# Side-chain choices in a minibinder for a clostridial SGNH esterase

The target is an SGNH hydrolase-type esterase domain-containing protein from Clostridia.

Target sequence: MKKVTLLGDSIRQIGYGKSVEEALKKEGIEVFQPEENCRFARYTFRMLFDYKDQIAGSDVIHWNNGLWDVSDLFGDGQFTPTAEYVETMCRIADVLLKITPKVIFATTTPVKDGYPYQSSEDIARLNAAVVPKLRAKGIVINDLYATVYPIKEQILREDDMIHLNDEGIKICSEQVLEAIRKMI

Starting binder: QEVDYEAMTIEELAEELTRLVEAGAPSATVYRVLAAMKKKFKASGSAEDAERYRRYAFLVALYVKRRRR

Co-folded model of the target and the binder:
């Protein structure tokens, strides 16, 4: 039996994660995803230790981190400086690649214009900083940012300006499933 | 919808934000006013405006959290 692990923040947790898990289970694939939000990259890194037994034996791992790291809650800079984010993401990648060579990183998705705690431009810069490093390690990129950005005003929720609405969940779930199926 | 928050001063934005919070305005509207305040303090570079922004950023985060429960 093949096994897939999904890691990620609320874009996975309350977004595409449930639909993707449901579809894969119908195909006879075991799925693990933590019920909790993986939050920021350093939190995810600790979770690789805490969830080691649940992640073990994965054939494909799909993961995202970025929205929490790029957030500027106090107006004095991002929660995680970009260089530290990249360093941590590379350490996460190294741990995941020891479990399976089939690792997929989903780029951090944009926000609606007018969201105060980060901008789509800041997110694009964060993605641009980390993606080449992950590609160099053999990680496959699932570019959700590129998919969401041109339609972000349509498929992100009106109330919170950051999470996928029902249409966005459908679009992103299909793309995540396609990326995983290519590697199973 | 047609309100140009970017044309308002940071003091006017703070007053507007307080009014909107007290009136129970939608989270997206409150977020957009806070974003305009952020632009104003970044443009001025003043420590006083940065501190004002921080207080309202906390107020907005708490407001939005309470509405979601």
């Amino acid at each position: 039996m093949k096994k897939v692990t999904l890691l990620g923040d609320s874009i996975r947790q309350i977004g595409y994660g449930k639909s993707v898990e449901e579809a894969l289970k119908k195909e006879g694939i075991e799925v693990f995803q933590p019920e909790e939000n993986c939050r920021f990259a350093r939190y995810t890194f600790r979770m690789l230790f805490d969830y080691k037994d649940q992640i073990a034996g994965s054939d494909v791992i799909h993961w995202n981190n970025g929205l929490w790291d790029v957030s500027d809650l106090f107006g004095d800079g991002q929660f995680t400086p970009t260089a530290e984010y990249v360093e941590t993401m590379c350490r996460i990648a190294d741990v995941l690649l020891k479990i399976t060579p089939k690792v997929i990183f989903a780029t951090t998705t944009p926000v609606k214009d007018g969201y105060p705690y980060q901008s789509s431009e800041d997110i694009a810069r964060l993605n641009a900083a980390v993606v080449p490093k992950l590609r160099a390690k053999g990680i496959v990129i699932n570019d959700l940012y590129a998919t969401v950005y041109p339609i972000k005003e349509q498929i992100l929720r009106e109330d919170d300006m950051i999470h996928l609405n029902d249409e966005g969940i459908k679009i992103c779930s299909e793309q995540v499933l396609e990326a995983i199926r290519k590697m199973i | 919808q047609e309100v140009d928050y970017e044309a308002m001063t940071i003091e006017e934005l703070a007053e507007e934000l307080t009014r909107l919070v007290e009136a129970g305005a939608p989270s997206a509207t409150v977020y957009r006013v806070l974003a305009a305040m952020k632009k104003k303090f970044k443009a001025s570079g003043s420590a006083e405006d940065a501190e004002r922004y921080r207080r309202y950023a906390f107020l907005v985060a708490l407001y939005v959290k309470r509405r979601r429960r």

All structures and binding outcomes here come from computational predictions, not measurements.

## Round 1: Y to R at position 53, R to L at position 68

The starting binder is the parent sequence until a variant outperforms it. In its helix 3, Y53 rests against target F74 and G75, and R68 forms a salt bridge with target D160. Could you say whether these substitutions are likely to hurt binding?

Result: Yes, they likely hurt it badly, and the parent sequence stays. The variant cannot be placed reliably on the target. Losing the aromatic ring, the salt bridge or both could be responsible.

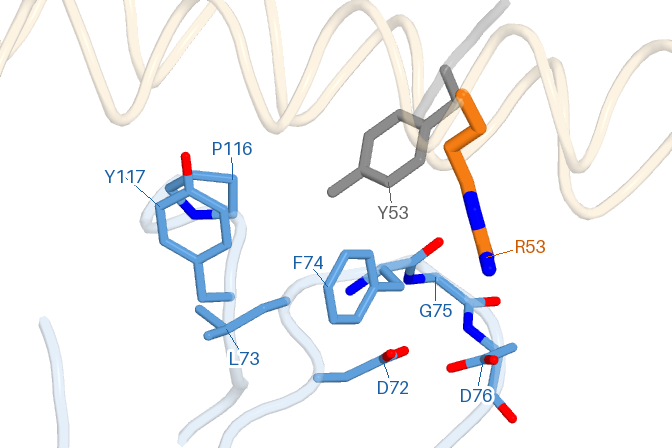
Y to R at position 53, overlaid on the parent's pose near target F74 and G75, with the old side chain gray, the new one orange and target residues blue. Here and below, any dashes link polar atoms that lie close in one sampled model; some don't hold up in repeat predictions, and the text doesn't count them.

## Round 2: S to I at position 27, A to S at position 28

In binder helix 2, S27 grazes target D159 and A28 lies against target M161. What is your verdict: tighter, looser or the same predicted binding?

Result: Tighter, as modelled, and this becomes the parent sequence. I27 leans on D159, while S28 keeps the M161 contact and hydrogen-bonds to the target's E158 backbone. Binder A57 loses its backbone hydrogen bond to target Y117. Added packing or the new bond may explain the gain.

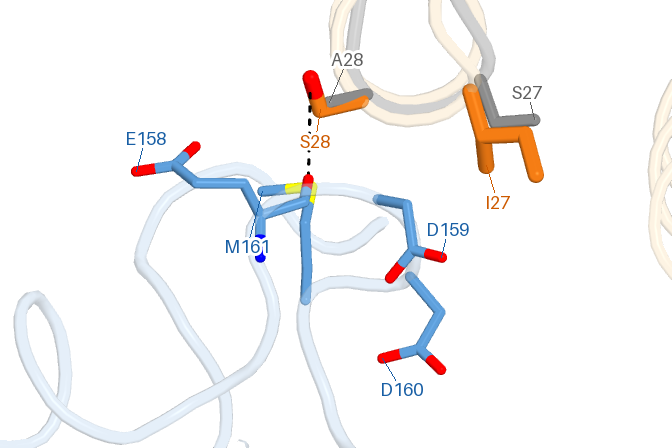
S to I at position 27 and A to S at position 28, beside target E158, D159 and M161.

## Round 3: Y to F at position 53

Binder Y53 lies against target F74. Is the binder predicted to be weaker or stronger without this tyrosine's hydroxyl?

Result: Weaker in the prediction, so Y53 stays. F53 touches target F74 and G75, but binder F41 loses its G75 contact. The ring still fits, and the contacts do not clearly explain the decline.

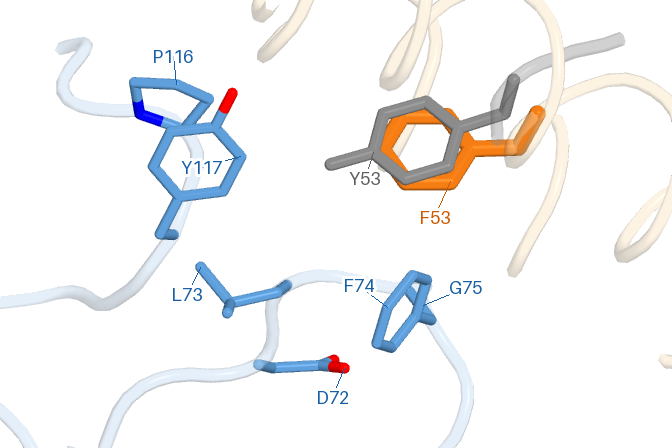
Y to F at position 53, near target F74 and G75.

## Round 4: K to Q at position 42, Y to I at position 53

Binder K42, in helix 2, hydrogen-bonds to the target's G75 backbone, and Y53 meets target F74. Relative to the parent sequence, would these substitutions be expected to raise or lower binding?

Result: Lower it sharply, most likely, and neither is kept. No dependable binding arrangement emerges. Removing a positive charge and a flat ring together may leave this target loop poorly held.

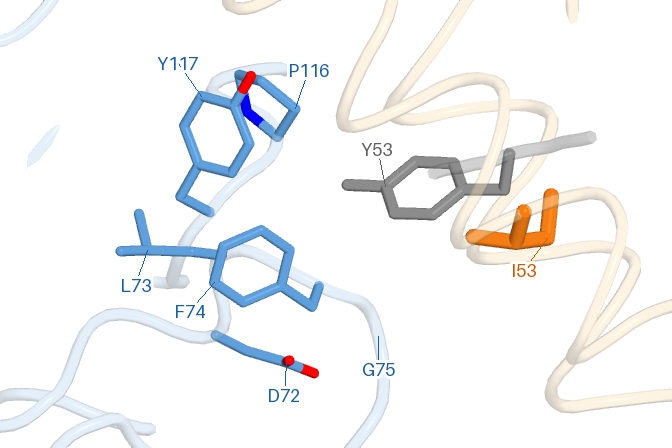
Y to I at position 53, near target L73, F74 and G75.

## Round 5: R to Q at position 32

Binder R32, in helix 2, lies along target M161. Would you say glutamine here is likely to harm the interaction?

Result: Yes, it probably does, and R32 stays. Q32 only brushes target G114, and binder Y31 loses contact with target D160. Arginine's reach, or its charge near an acidic loop, may be what is missing.

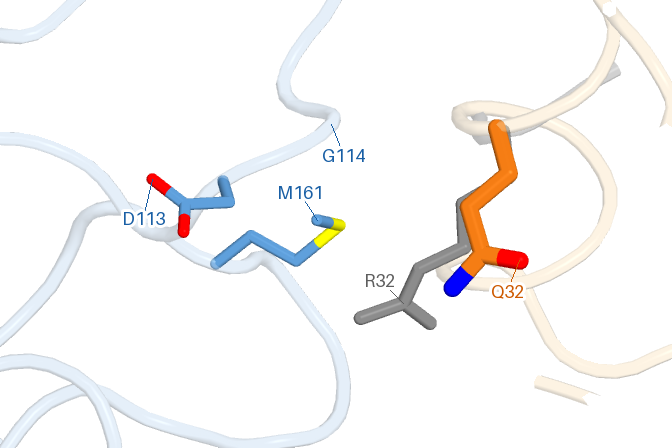
R to Q at position 32, near target G114 and M161.

## Round 6: R to M at position 32, K to R at position 42

Binder R32 contacts target M161, and K42 bonds to the target's G75 backbone. Do you expect tighter, looser or unchanged binding?

Result: Looser, by prediction, so the parent sequence stands. R42 forms a salt bridge with target D72 in place of the backbone bond, and M32 hardly reaches target G114. The resemblance to Q32 suggests that losing R32 contributes, though R42 is not tested alone.

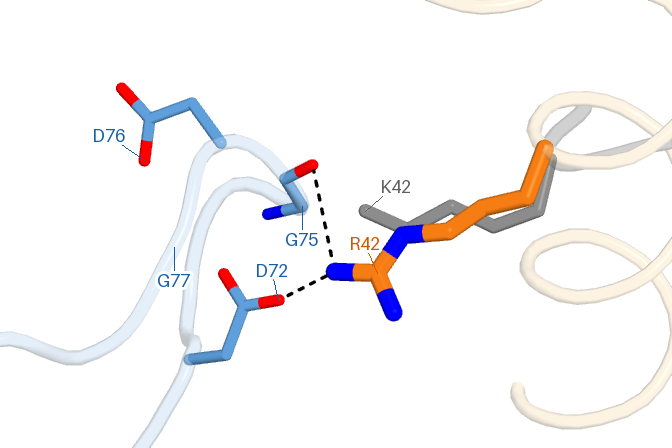
K to R at position 42, near target D72, G75 and D76.

## Round 7: S to W at position 28

Binder S28 bonds to the target's E158 backbone and touches target M161. Weaker or stronger: what is predicted with tryptophan?

Result: Weaker, as computed, and S28 remains. W28 contacts target D159 and M161 and makes a backbone-to-backbone hydrogen bond with D159, but the E158 bond is gone. The large ring may be awkward to accommodate so close to the loop.

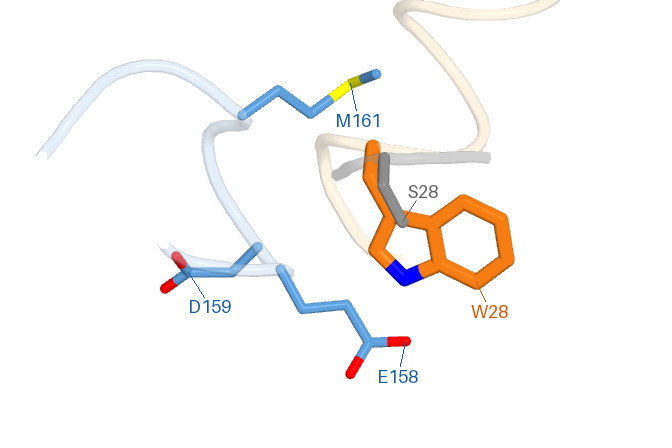
S to W at position 28, beside target E158, D159 and M161.

## Round 8: A to V at position 57

Binder A57, in helix 3, only skims target L73 and Y117. Should valine be expected to raise or lower binding compared with the parent sequence?

Result: Raise it, most likely, and V57 is carried forward. It nestles against target L73 and F74, while binder Y53 and R54 gain hydrogen bonds to the backbones of L73 and F74, respectively. Valine plausibly fills a hydrophobic gap and helps seat its neighbors.

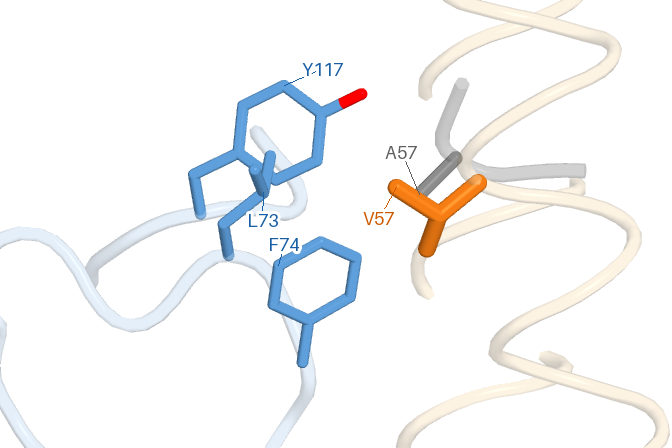
A to V at position 57, among target L73, F74 and Y117.

## Round 9: R to W at position 32, V to Y at position 57

In this parent sequence, R32 touches target G114 and M161 and forms a salt bridge with target E158. Binder V57 meets target L73 and F74. Could you tell whether these substitutions are likely to hurt?

Result: Yes, the predicted damage is severe, and both are dropped. The complex has no trustworthy modelled arrangement. Either ring might crowd the interface, and the arginine's charge is lost too.

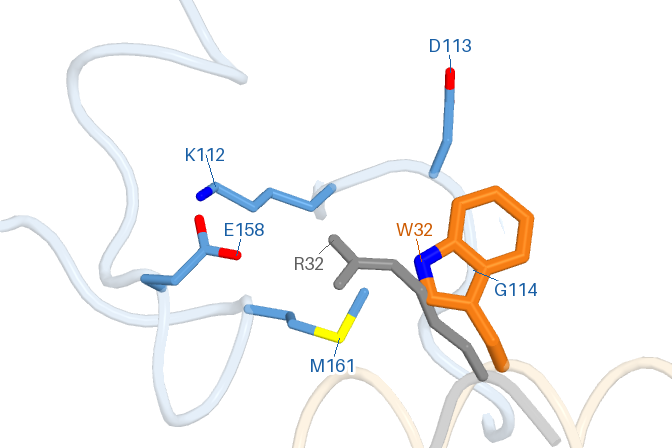
R to W at position 32, near target G114, E158 and M161.

## Round 10: I to T at position 27, Y to N at position 31

Binder I27 now sits at the fringe of target D159. Y31, also in helix 2, spans target Y115, P116, Y117 and M161. Give your predicted verdict: tighter, looser or the same?

Result: Looser in the model, so neither is adopted. T27 hydrogen-bonds to the target's D159 backbone and binder V57 gains contact with target Y117, but N31 retains only P116 and M161. Lost packing against the target's tyrosines may outweigh those gains.

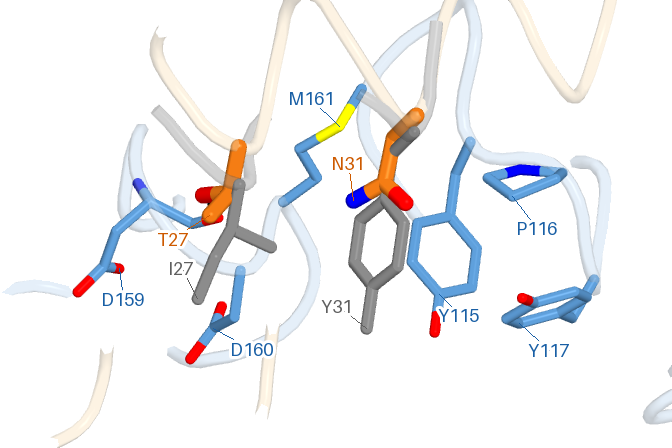
I to T at position 27 and Y to N at position 31, near target Y115, Y117, D159 and M161.

## Round 11: Y to L at position 31, L to M at position 34

Binder Y31 covers target Y115 through Y117 and M161, while L34, a helical turn away, touches target P116 and Y117. Is predicted binding weaker or stronger?

Result: Weaker, as modelled, and the parent sequence is retained. L31 picks up target D160, but neither new side chain reaches Y117. Binder R32 trades its target E158 salt bridge for a bond to the target's D113 backbone. Hydrophobicity alone seems insufficient here; shape probably matters too.

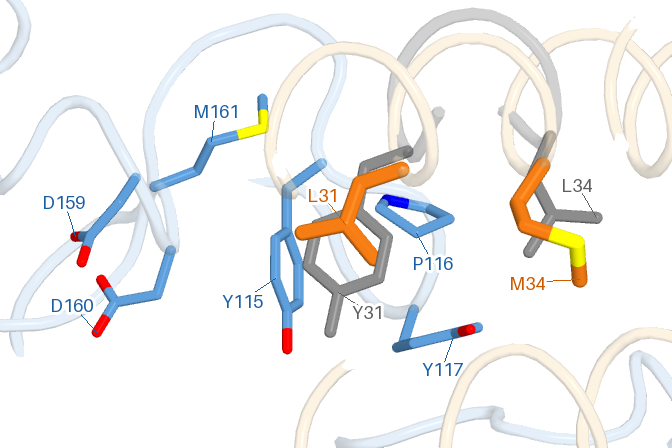
Y to L at position 31 and L to M at position 34, near target Y115, P116 and Y117.

## Round 12: F to A at position 41, Y to F at position 53

Binder F41, in helix 2, rests on target G75. Y53 touches target F74 and bonds to the target's L73 backbone. Would this pair be expected to raise or lower binding?

Result: Neither; binding is likely about unchanged, and the parent sequence stays. A41 has no lasting target contact, and F53 keeps F74 without the L73 bond. Binder K42 and R54 also lose their bonds to the target's backbone. The contacts do not explain why F53 is tolerated here but not in round 3.

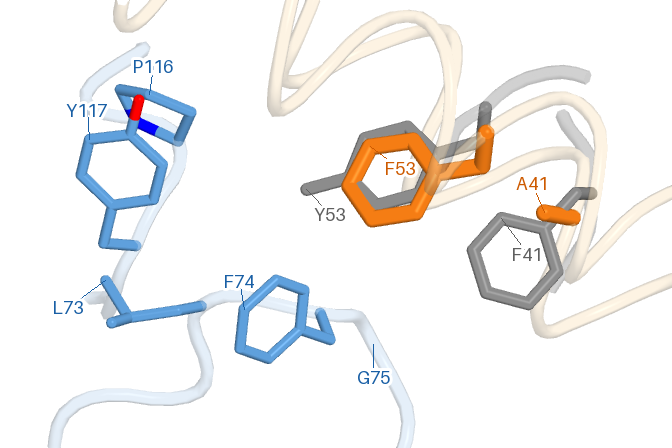
F to A at position 41 and Y to F at position 53, near target L73, F74 and G75.

## Round 13: F to Y at position 41, Y to Q at position 53

Binder F41 and Y53 together cover target L73 through G75. Would you say these substitutions are likely to hurt the interaction?

Result: Yes, probably a great deal, and both are discarded. Q53 hydrogen-bonds to the target's F74 backbone, but Y41 makes no sustained contact. Binder K38 loses its salt bridge to target D72, and K42 loses target G75. Every variant without a ring at 53 fares very poorly, suggesting that the ring matters, although each carries a second substitution.

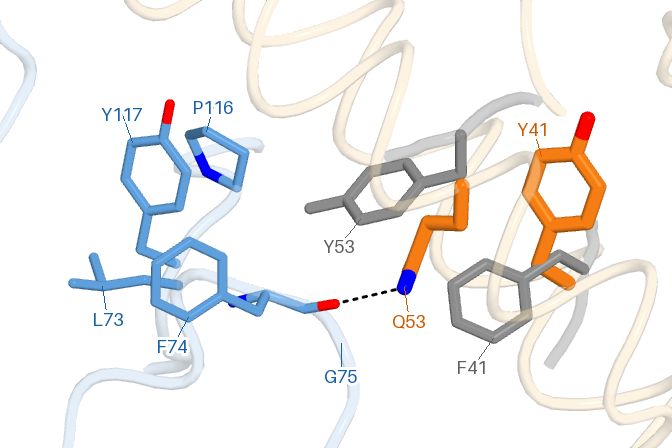
F to Y at position 41 and Y to Q at position 53, near target L73, F74 and G75.

## Round 14: S to A at position 28

Binder S28 touches target M161 and bonds to the target's E158 backbone. Is the predicted verdict on restoring alanine tighter, looser or the same?

Result: About the same, as computed, so S28 stays. A28 keeps M161, while the backbone bond and binder R32's salt bridge to E158 disappear. Given the tryptophan result, small size appears to matter more here than a hydroxyl.

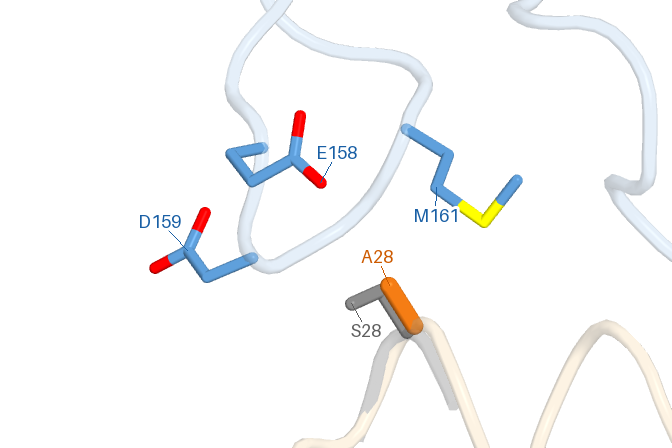
S to A at position 28, beside target E158 and M161.

## Round 15: A to E at position 61, K to E at position 65

Binder A61 and K65, both in helix 3, make no consistent contact with the target. Weaker or stronger: what do you predict with glutamates?

Result: Stronger in the prediction, giving a new parent sequence. E61 lies against target Y117 and hydrogen-bonds to it, and binder V57 also reaches Y117. E65 stays out of contact. Better engagement of Y117 is a plausible cause, though the two substitutions are not separated.

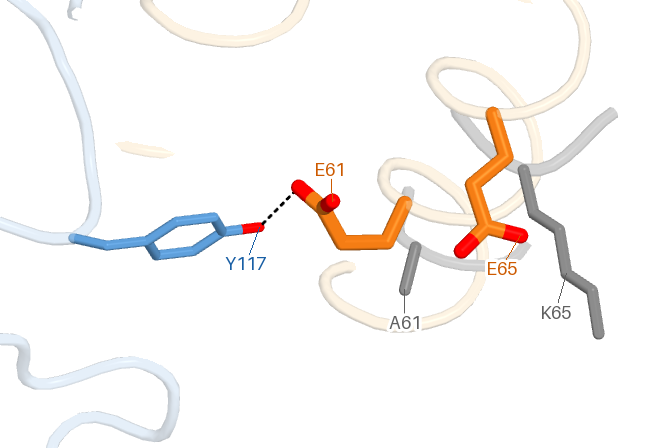
A to E at position 61 and K to E at position 65, with target Y117.

## Round 16: E to D at position 6

Binder E6 sits in a loop with no regular target contact. Relative to the parent sequence, would aspartate be expected to raise or lower binding?

Result: Neither, most likely, and E6 is kept. D6 also stays clear of the target and preserves the charge. Binder K42, R54 and V57 lose some contacts with target F74 and G75, which may reflect variation between predictions.

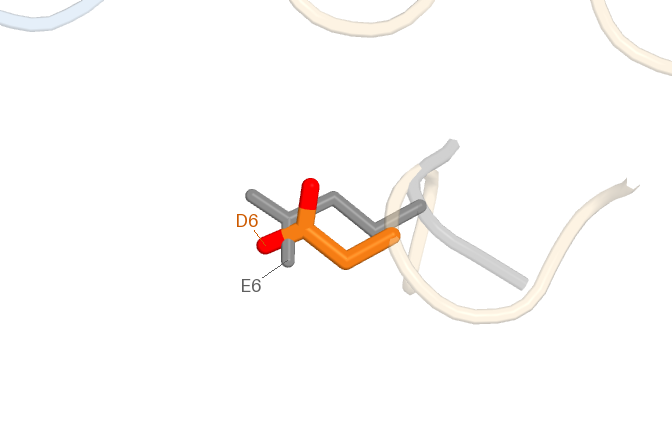
E to D at position 6, with no target residue close enough to show.

## What the target wants from a binder

The best design comes from round 15 and carries I27, S28, V57, E61 and E65. Its interface is confidently modelled, and its predicted binding is far better than the starting binder's.

Final binder: QEVDYEAMTIEELAEELTRLVEAGAPISTVYRVLAAMKKKFKASGSAEDAERYRRYVFLVELYVERRRR

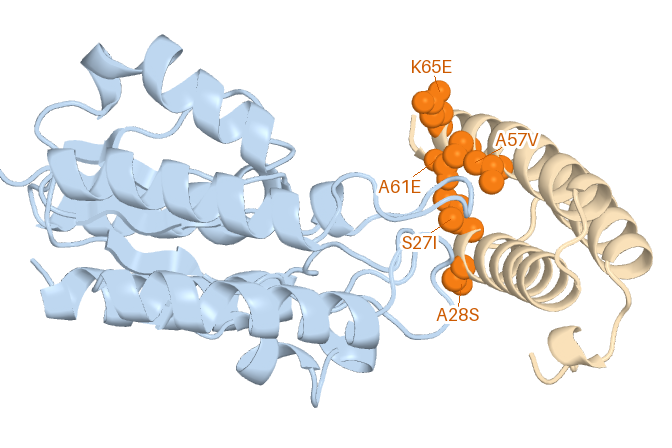
The final complex, with the target pale blue, the binder pale orange and substituted side chains as orange spheres.

The predictions favor binder helices 2 and 3 fitted against three target loops. At target D72 through G75, they favor an aromatic ring at binder position 53, preferably tyrosine, and a compact hydrophobic valine at 57. Binder R54 and F58 also contact F74, and binder K38 and K42 supply salt bridges to D72 and bonds to the loop's backbone. Binder F41 appears less critical.

At target G114 through Y117, they favor keeping binder Y31 and L34 for packing, with E61 offering a hydrogen bond to Y117. At target E158 through M161, they favor a small serine or alanine at binder position 28, beside I27, and a long, positive arginine at 32.

The predictions argue against bulk at 28, replacing R32 and, on evidence from paired substitutions, removing the ring at 31 or 53 or placing large aromatics at both 32 and 57. A new hydrogen bond or salt bridge does not by itself ensure better predicted binding.